Supplementary Note: Sequential mutations in a nanobody modelled against a Bacteroidota arsenate reductase (glutaredoxin)

The target was an arsenate reductase (glutaredoxin) from Bacteroidota; the sequence used may be one domain of it.

Target sequence: MMIQILHNNRCSKSRCALQYLENEHIAHQVIPYLENPLNKEELRELINKLGITPEALVRKNEAVYKEHYQDKTFSDEEWISILTENPILIERPIVIKGNKAVIGRPLETVVELLKA

Starting nanobody, the first working design: QVQLVESGGGSVQAGGSLRLSCAASGNTSSIAAMGWFRQAPGKEREGVAALRINLGFTYYADSVKGRFTVSLDNAKNTVYLQMNSLKPEDTALYYCAAVRKLKPGSRLDPSNYDYWGQGTQVTVSA

Modelled complex:
Amino acid sequence: MMIQILHNNRCSKSRCALQYLENEHIAHQVIPYLENPLNKEELRELINKLGITPEALVRKNEAVYKEHYQDKTFSDEEWISILTENPILIERPIVIKGNKAVIGRPLETVVELLKA
Amino acid sequence: QVQLVESGGGSVQAGGSLRLSCAASGNTSSIAAMGWFRQAPGKEREGVAALRINLGFTYYADSVKGRFTVSLDNAKNTVYLQMNSLKPEDTALYYCAAVRKLKPGSRLDPSNYDYWGQGTQVTVSA
């Protein structure tokens, strides 16, 4: 079963997860989600695999969050729209194995996913 | 520069099956999605099935769900469309398409694709 990783090379945690996959010789595909963003259907499926709310995926330290979305309440569908329009807000790395996914923070979440 | 070559079209009776192939060549390493589109005489080109390469997600028009399957052979850079339970309304010129930079919209929207094959004819007789 092929492993996919949503990866941002400027992010140390994302590089750490990718290096783990390479060091363990785990076959994987890198998803450059910033250059090729997910659409709403893809994001819904990813969130379902993660088993979290859309809001839990949001990076709240980003300038776009602070400028436009901080201190406001949004529905799950509204968050999905916001994340598709602003892919930088999507927490990374995300590692996908079949029907399950984890945010690779800390790396141990990735290790546990790959044991299953 | 990506070149797409379709094959596998032909004539078949209703209820039959065909498998289309689309071989990609040239600078293929950054292709993000590939899809199958069709155009019947007098109709607009429409999305049939698509696949996001590195994410593995597949997309199907409602009219073909359960009958058609899109798949990818990574080693050959080839996408396939298995068409089962064919109907006369499936008669069309079928095109393969690819794109490097995805847009947020539908993967079945032809305007979101940059590279196109020449098409292969599928004819389904009653």
């Amino acid at each position: 079963m092929m492993i996919q990783i949503l990866h941002n090379n400027r992010c140390s945690k994302s590089r750490c997860a990718l290096q783990y996959l390479e060091n363990e010789h785990i076959a994987h595909q890198v998803i450059p989600y910033l250059e090729n963003p997910l659409n709403k259907e893809e994001l819904r499926e990813l969130i379902n695999k993660l088993g979290i709310t859309p809001e839990a995926l949001v990076r709240k330290n980003e300038a776009v969050y602070k400028e436009h979305y901080q201190d406001k309440t949004f529905s799950d569908e509204e968050w999905i729209s916001i994340l598709t329009e602003n892919p930088i807000l999507i927490e990374r790395p995300i590692v996908i194995k079949g029907n399950k996914a984890v945010i690779g923070r800390p790396l141990e979440t990735v290790v546990e996913l790959l044991k299953a | 520069q990506v070149q797409l070559v379709e094959s596998g079209g032909g004539s078949v009776q209703a209820g039959g099956s065909l498998r289309l192939s689309c071989a990609a060549s040239g600078n293929t390493s950054s292709i993000a999605a590939m899809g199958w589109f069709r155009q019947a005489p007098g109709k607009e080109r429409e999305g049939v099935a698509a696949l996001r390469i590195n994410l593995g997600f597949t997309y199907y028009a409602d009219s073909v769900k359960g009958r058609f399957t899109v798949s990818l052979d990574n080693a050959k850079n080839t996408v396939y469309l298995q068409m089962n339970s064919l109907k006369p309304e499936d008669t069309a010129l079928y095109y393969c398409a690819a794109v490097r930079k995805l847009k947020p919209g539908s993967r079945l929207d032809p305007s979101n694709y940059d590279y196109w094959g020449q098409g292969t004819q599928v004819t389904v007789s009653a």

Every structure and every outcome described here was computed, not measured, so all statements about binding are predictions. Residues are numbered sequentially along each chain shown, not by an antibody scheme.

1. The first variant combined N54Y and L55V in CDR2 with L102F in CDR3. Its predicted affinity was far lower, and the working design was kept. In that design, binder Leu55 packed against target Ile31, a strand residue, while Asn54 only grazed the neighboring strand residues. Leu102 packed on target Asn36, in a loop, and its backbone hydrogen-bonded to the same residue. The variant had no dependable modelled placement, so its new contacts could not be read. Two of the mutations added aromatic bulk, which may have fitted poorly, but the three were not separated.

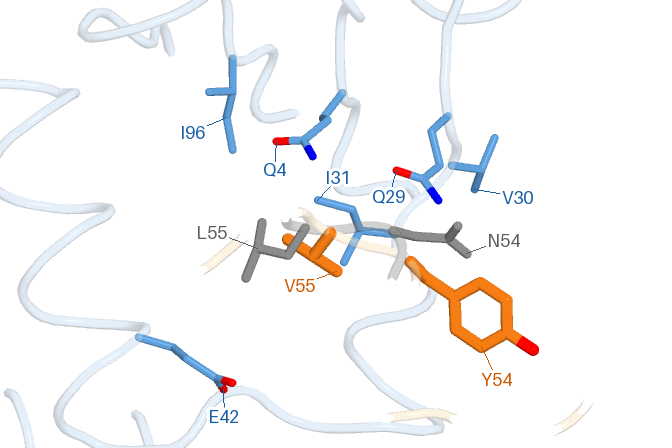
Close-up of N54Y and L55V with target residues Gln4, Gln29, Val30, Ile31, Glu42 and Ile96; the old side chains are gray, the new ones orange and the target's residues blue. Dashes in these pictures mark polar contacts in a single prediction; the discussion ignores those that don't recur across predictions.

2. The next variant carried a single CDR3 mutation, K101R. The predicted effect was essentially nil, and the working design stayed as it was. Lys101 had made only a slight contact with target Asn36; Arg101 touched Asn36 and the adjacent Glu35 just as lightly. Both side chains are long and positively charged, which probably explains why the exchange mattered so little at the edge of the modelled interface.

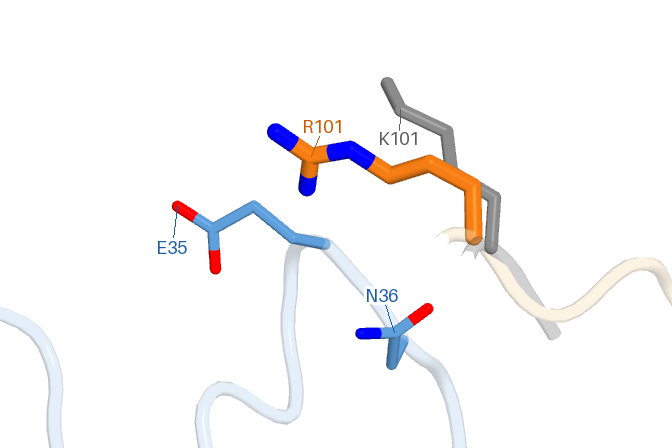
Close-up of K101R with target residues Glu35 and Asn36.

3. G105L, also in CDR3, was then tested alone. The modelled interaction got weaker, and the mutation was not carried forward. Gly105 had lain close to target Asn39, in the loop that leads into the glutamate-bearing helix, with only marginal contact. The placement of Leu105 was not reliable enough to describe. A plausible reason is size: leucine brings a bulky, greasy side chain to a position where glycine had none.

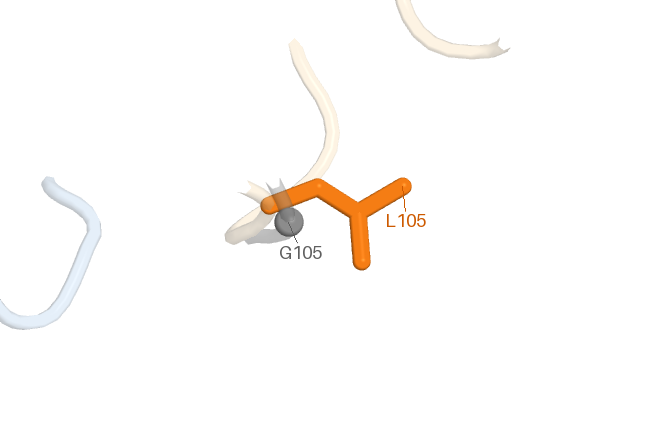
Close-up of G105L, where no target residue is close enough to be drawn.

4. P104G changed the residue next door. Its predicted effect was positive, and the variant became the working design. Pro104 had made no lasting contact with the target, whereas Gly104 brushed against target Asn39 and Lys40. Those touches are too slight to account for the gain by themselves. Glycine is much more flexible than proline, so the CDR3 loop may have settled better; in the new working design, the backbone of Gly105 hydrogen-bonded to Asn39.

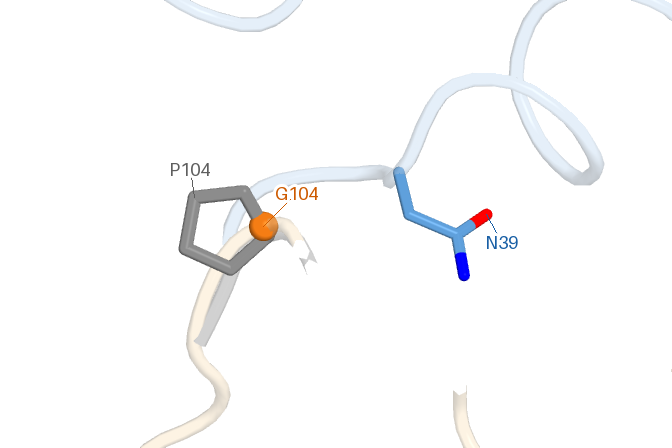
Close-up of P104G with target residue Asn39.

5. On this new background, L102I, G105Y and R107M were introduced together in CDR3. Predicted affinity fell a long way, and the working design was retained. Before the change, Leu102 packed on and hydrogen-bonded through its backbone to Asn36, and Gly105 made its backbone bond to Asn39. The Arg107 side chain packed on Asn39, hydrogen-bonded to the backbone of Pro37 and formed a salt bridge with Glu42, on the target helix. No trustworthy arrangement emerged for the variant. Methionine has no charge to offer Glu42, a likely part of the loss, although the other two mutations could have contributed.

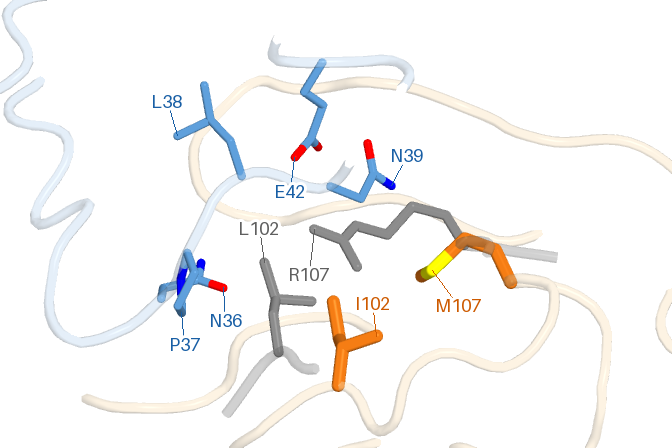
Close-up of R107M and L102I with target residues Asn36, Pro37, Leu38, Asn39 and Glu42.

6. K101R was tried again, now alongside Gly104. Predicted affinity was once more practically unchanged, and lysine was kept. As before, the lysine made a faint contact with Asn36, and the arginine made similarly faint ones with Glu35 and Asn36. The repeat suggests that this position tolerated either long, positively charged side chain, whichever residue was at 104.

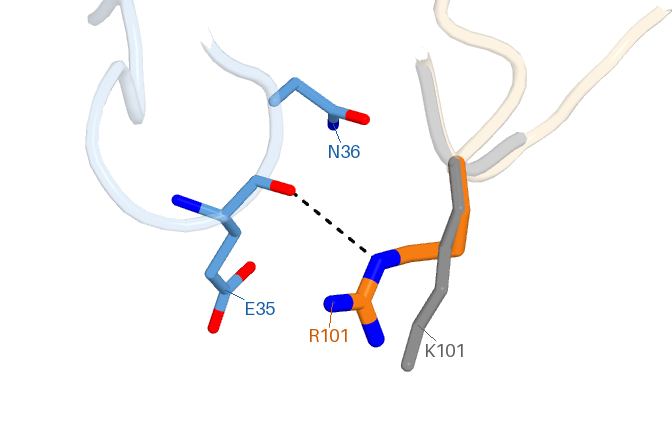
Close-up of K101R, in the background containing Gly104, with target residues Glu35 and Asn36.

7. R52S and Y59R in CDR2 were combined with G105N in CDR3. The modelled interaction became far weaker, and none of the three was adopted. Arg52 had reached two parts of the target at once, hydrogen-bonding to the backbone of Asn36 and Pro37 and forming a salt bridge with Glu42. Tyr59 had packed on Glu41 and Glu42 and hydrogen-bonded to Glu42. The variant's pose was too uncertain to show what replaced these contacts. Serine is short and uncharged, so it could not be expected to do the work of Arg52, but the blame cannot be divided among the three.

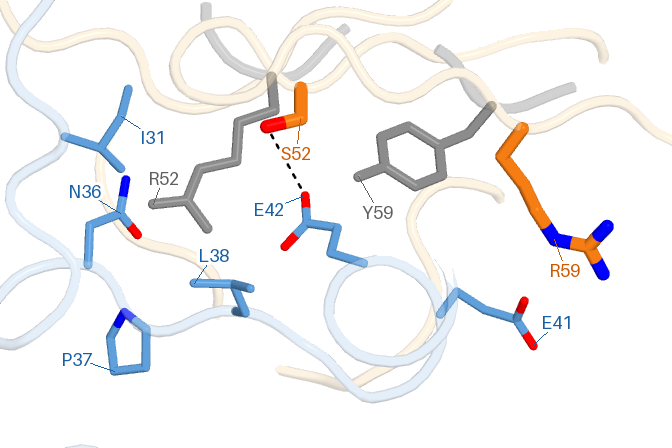
Close-up of R52S and Y59R with target residues Ile31, Asn36, Pro37, Leu38, Glu41 and Glu42.

8. Another combination placed N54M and F57R in CDR2 and G105N in CDR3. It was predicted to bind far less well, and the working design did not change. Asn54 had packed on target Gln29, Phe57 on Glu41's helix neighbors Glu42 and Glu45, and Gly105 had kept its backbone bond to Asn39. None of the replacements could be placed with assurance. Arginine's charge should suit a glutamate-rich helix, so the contacts do not reveal which mutation caused the drop.

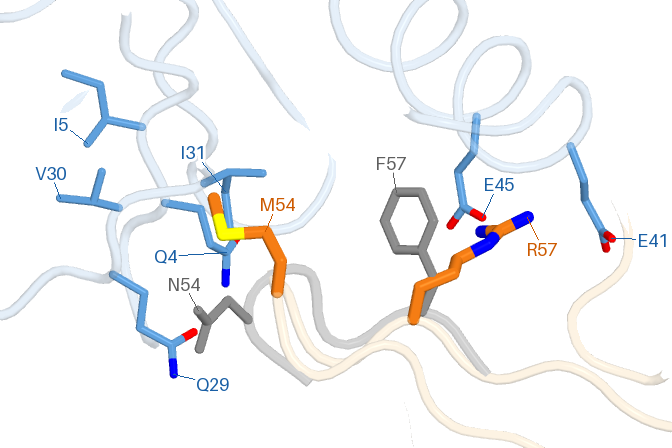
Close-up of N54M and F57R, with the variant laid onto the earlier design's pose, and target residues Gln4, Ile5, Gln29, Val30, Ile31, Glu41 and Glu45.

9. N54D in CDR2 was joined by K103R and N112Q in CDR3. The predicted effect was strongly positive, and all three mutations were carried forward. Asp54 packed on Gln29, as asparagine had, and also on Ile31. Arg103 gained a slight contact with Pro37, where Lys103 had made none; residue 112 did not contact the target before or after. The backbone hydrogen bond from Arg100 to Asn36 was lost. These modest changes do not explain so large a gain, and no variant separated the three mutations.

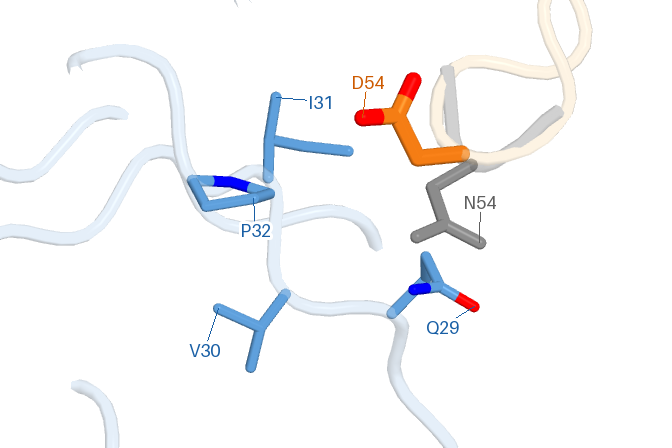
Close-up of N54D with target residues Gln29, Val30, Ile31 and Pro32.

10. D54V, Y59R and G105H were then made together. Predicted affinity was far lower, and the working design was left intact. Asp54 had packed on Gln29 and Ile31, Tyr59 had packed on and hydrogen-bonded to Glu42, and the Gly105 backbone had bonded to Asn39. The model gave no firm position for the new side chains. Valine removes the polar, charged group of Asp54, and histidine adds bulk at 105; either could have hurt, as could the loss of Tyr59.

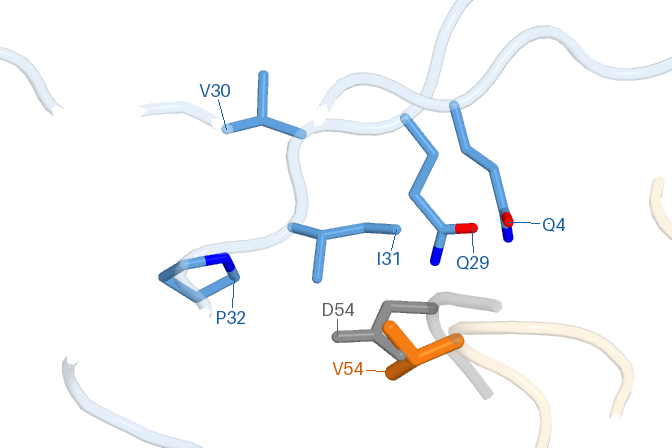
Close-up of D54V with target residues Gln4, Gln29, Val30, Ile31 and Pro32.

11. This variant paired A32P in CDR1 with L102I and R107T in CDR3. The modelled interaction was much weaker, and the mutations were dropped. Ala32 had only skimmed Asn36, while Leu102 and Arg107 held their established contacts with Asn36, Pro37, Asn39 and Glu42. The variant could not be positioned convincingly. Threonine is shorter than arginine and uncharged, so it could not have kept the salt bridge to Glu42; the effects of the proline and isoleucine remain unresolved.

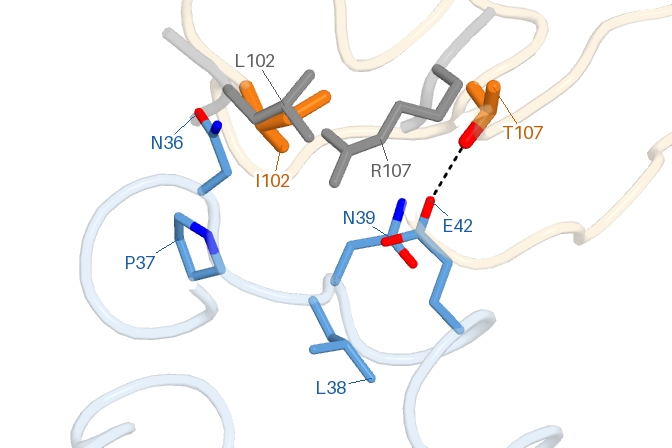
Close-up of R107T and L102I with target residues Asn36, Pro37, Leu38, Asn39 and Glu42.

12. S106W was a single mutation in CDR3. It was predicted to be severely negative, and serine was retained. Ser106 had made just a slight contact with target Asn39, and no well-defined pose was obtained with Trp106. Since nothing else was changed, the loss belongs to this mutation. The likeliest reason is bulk, as tryptophan is far larger than serine and sits between Gly105 and Arg107, both of which bonded to the target in the working design.

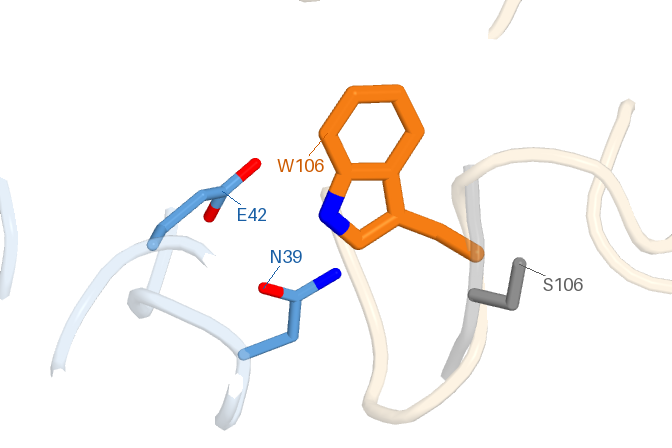
Close-up of S106W, with the variant laid onto the earlier design's pose, and target residues Asn39 and Glu42.

13. R100Y, L102D and R107Q altered three CDR3 positions. Predicted affinity dropped sharply, and the working design was preserved. Arg100 by now had only a marginal contact with Asn36, whereas Leu102 and Arg107 were both firmly engaged. The variant's interface could not be resolved. Glutamine is polar but uncharged, so the salt bridge to Glu42 would have been lost, while aspartate put a charge where leucine had packed. Their separate costs are unknown.

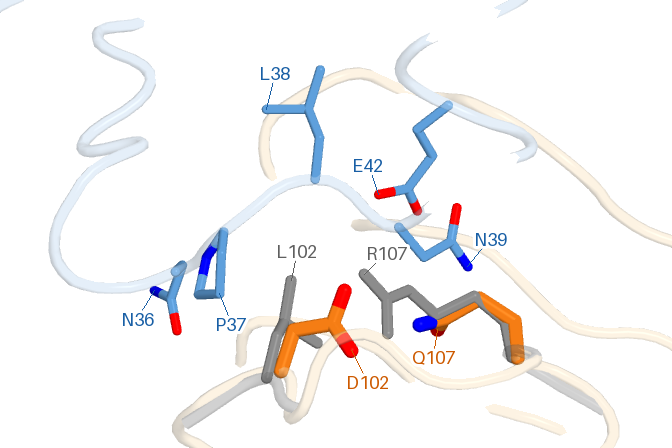
Close-up of L102D and R107Q, with the variant laid onto the earlier design's pose, and target residues Asn36, Pro37, Leu38, Asn39 and Glu42.

14. R52K and Y59F in CDR2, with L102I in CDR3, were milder substitutions. Even so, the predicted effect was strongly negative, and they were not kept. Arg52 had bonded to the backbone of Asn36 and Pro37 and to Glu42; Tyr59 had hydrogen-bonded to Glu42. No settled binding mode was found for the variant. Phenylalanine keeps the aromatic ring but lacks the hydroxyl, so it could not replace that hydrogen bond. Lysine keeps the positive charge of Arg52, so charge loss cannot be the explanation there.

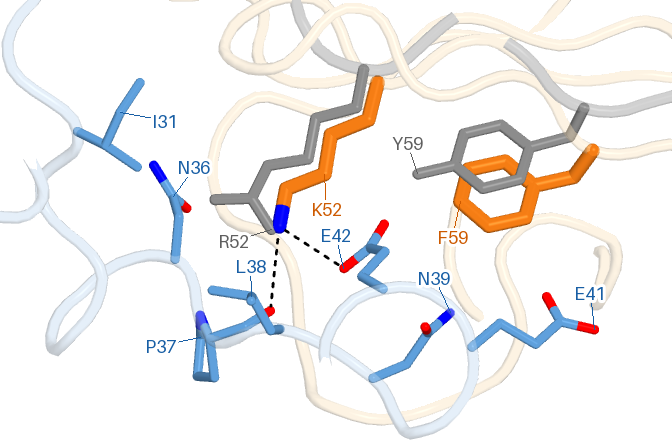
Close-up of R52K and Y59F with target residues Ile31, Asn36, Pro37, Leu38, Asn39, Glu41 and Glu42.

15. F57M, Y59D and L102E were combined next. The variant was predicted to interact far more weakly, and the working design stood. Phe57 had packed on Glu42 and Glu45, Tyr59 had packed on and bonded to Glu42, and Leu102 had packed on Asn36. The new contacts were left undefined. Aspartate at 59 would place a negative charge near the target's glutamates, a probable source of repulsion, though the other two mutations may also have counted.

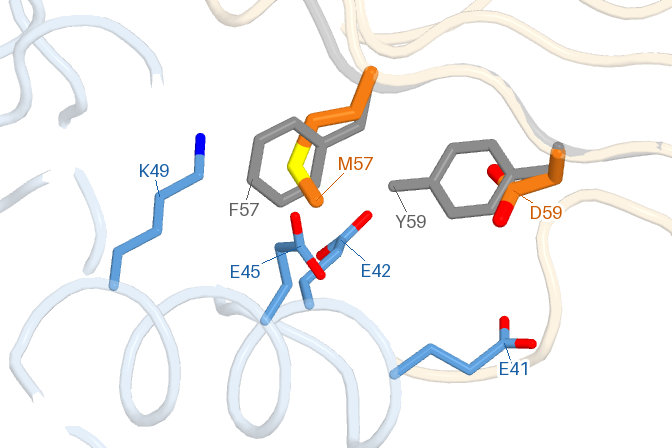
Close-up of F57M and Y59D, with the variant laid onto the earlier design's pose, and target residues Glu41, Glu42, Glu45 and Lys49.

16. F57R in CDR2 was introduced with R100D and K101R in CDR3. Predicted affinity was higher, and this variant became the working design. Arg57 packed on Glu41 and Glu45 and formed salt bridges with both, where Phe57 had only packed on Glu42 and Glu45. Residues 100 and 101 kept their faint contacts, and Arg52 no longer packed on Glu42. The opposite charges offer a natural reason for the gain. K101R had been neutral alone on earlier backgrounds, but R100D was not isolated, so F57R cannot take full credit.

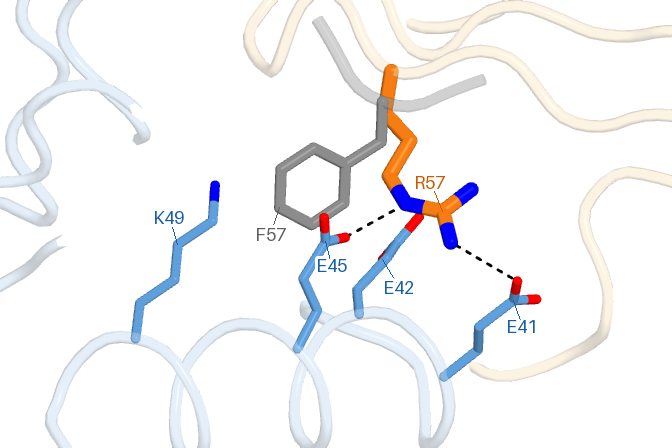
Close-up of F57R with target residues Glu41, Glu42, Glu45 and Lys49.

17. Y59R, L102T and R103Y were tested on the updated background. The modelled interaction was far weaker, and the mutations were set aside. Tyr59 had packed on Glu41 and Glu42 and hydrogen-bonded to Glu42, Leu102 had kept its contacts with Asn36, and Arg103 had lightly touched Pro37. The variant yielded no pose that could be trusted. Arginine at 59 should be attracted to glutamate, so simple charge matching does not explain the result.

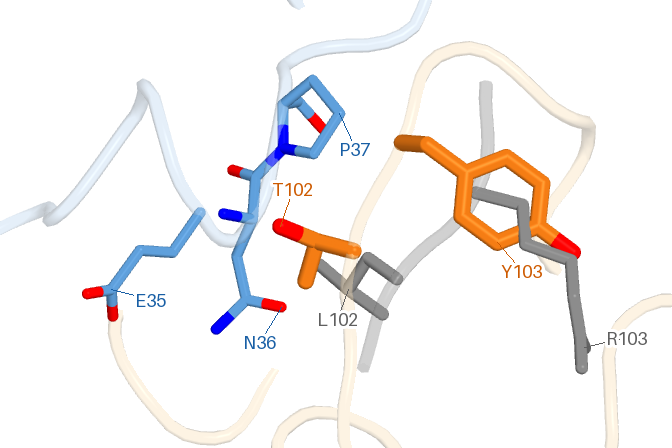
Close-up of L102T and R103Y, with the variant laid onto the earlier design's pose, and target residues Glu35, Asn36 and Pro37.

18. A32T in CDR1 was combined with R57F and R101K, which restored earlier residues. The predicted effect was negative, and the working design was kept. Thr32 touched Asn36 as lightly as alanine had, and Lys101 lost the faint contact with Glu35. Phe57 packed on Glu42, Glu45 and Lys49 but gave up the salt bridges to Glu41 and Glu45. That loss of charge pairing is the most visible cause, although A32T cannot be excluded.

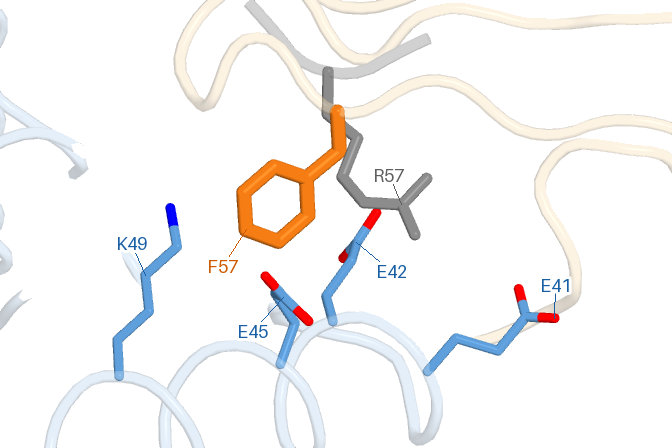
Close-up of R57F with target residues Glu41, Glu42, Glu45 and Lys49.

The best design overall was the one reached with F57R, R100D and K101R; its predicted affinity was far higher than that of the starting nanobody.

Final sequence: QVQLVESGGGSVQAGGSLRLSCAASGNTSSIAAMGWFRQAPGKEREGVAALRIDLGRTYYADSVKGRFTVSLDNAKNTVYLQMNSLKPEDTALYYCAAVDRLRGGSRLDPSQYDYWGQGTQVTVSA

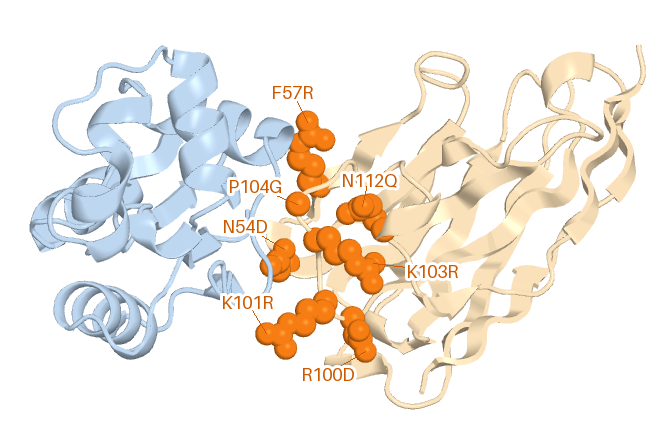
The whole final complex, with the target in pale blue, the binder in pale orange and the side chains that differ from the start as orange spheres.

Taken together, the predictions favor a binder that places positive charge against the target's helix glutamates and fits closely over the loop from Asn36 to Asn39. Arg52 and Arg107 serve both regions, each pairing with Glu42 and hydrogen-bonding to the loop backbone. Every replacement tried at either position accompanied a large predicted loss, including lysine at 52, but always alongside other mutations. Arginine at 57 is favored for its pairing with Glu41 and Glu45, with the reservation that it also appeared in one failed combination.

Tyrosine is the favored residue at 59, where it packs on Glu41 and Glu42 and hydrogen-bonds to Glu42; arginine, phenylalanine and aspartate all appeared only in much weaker variants. Leucine is likewise favored at 102, against Asn36, and at 55, near Ile31, though neither was tested alone. Aspartate at 54 suits the strand around Gln29 and Ile31, but its share of the large gain is unknown.

The tip of CDR3 should stay small. Glycine is favored at 104 and 105, and serine at 106; leucine at 105 and tryptophan at 106 each weakened the modelled interaction on their own. Position 101 accepts lysine or arginine. What the predictions advise against is bulk at 105 and 106, loss of the arginines facing Glu42, and negative charge at 59.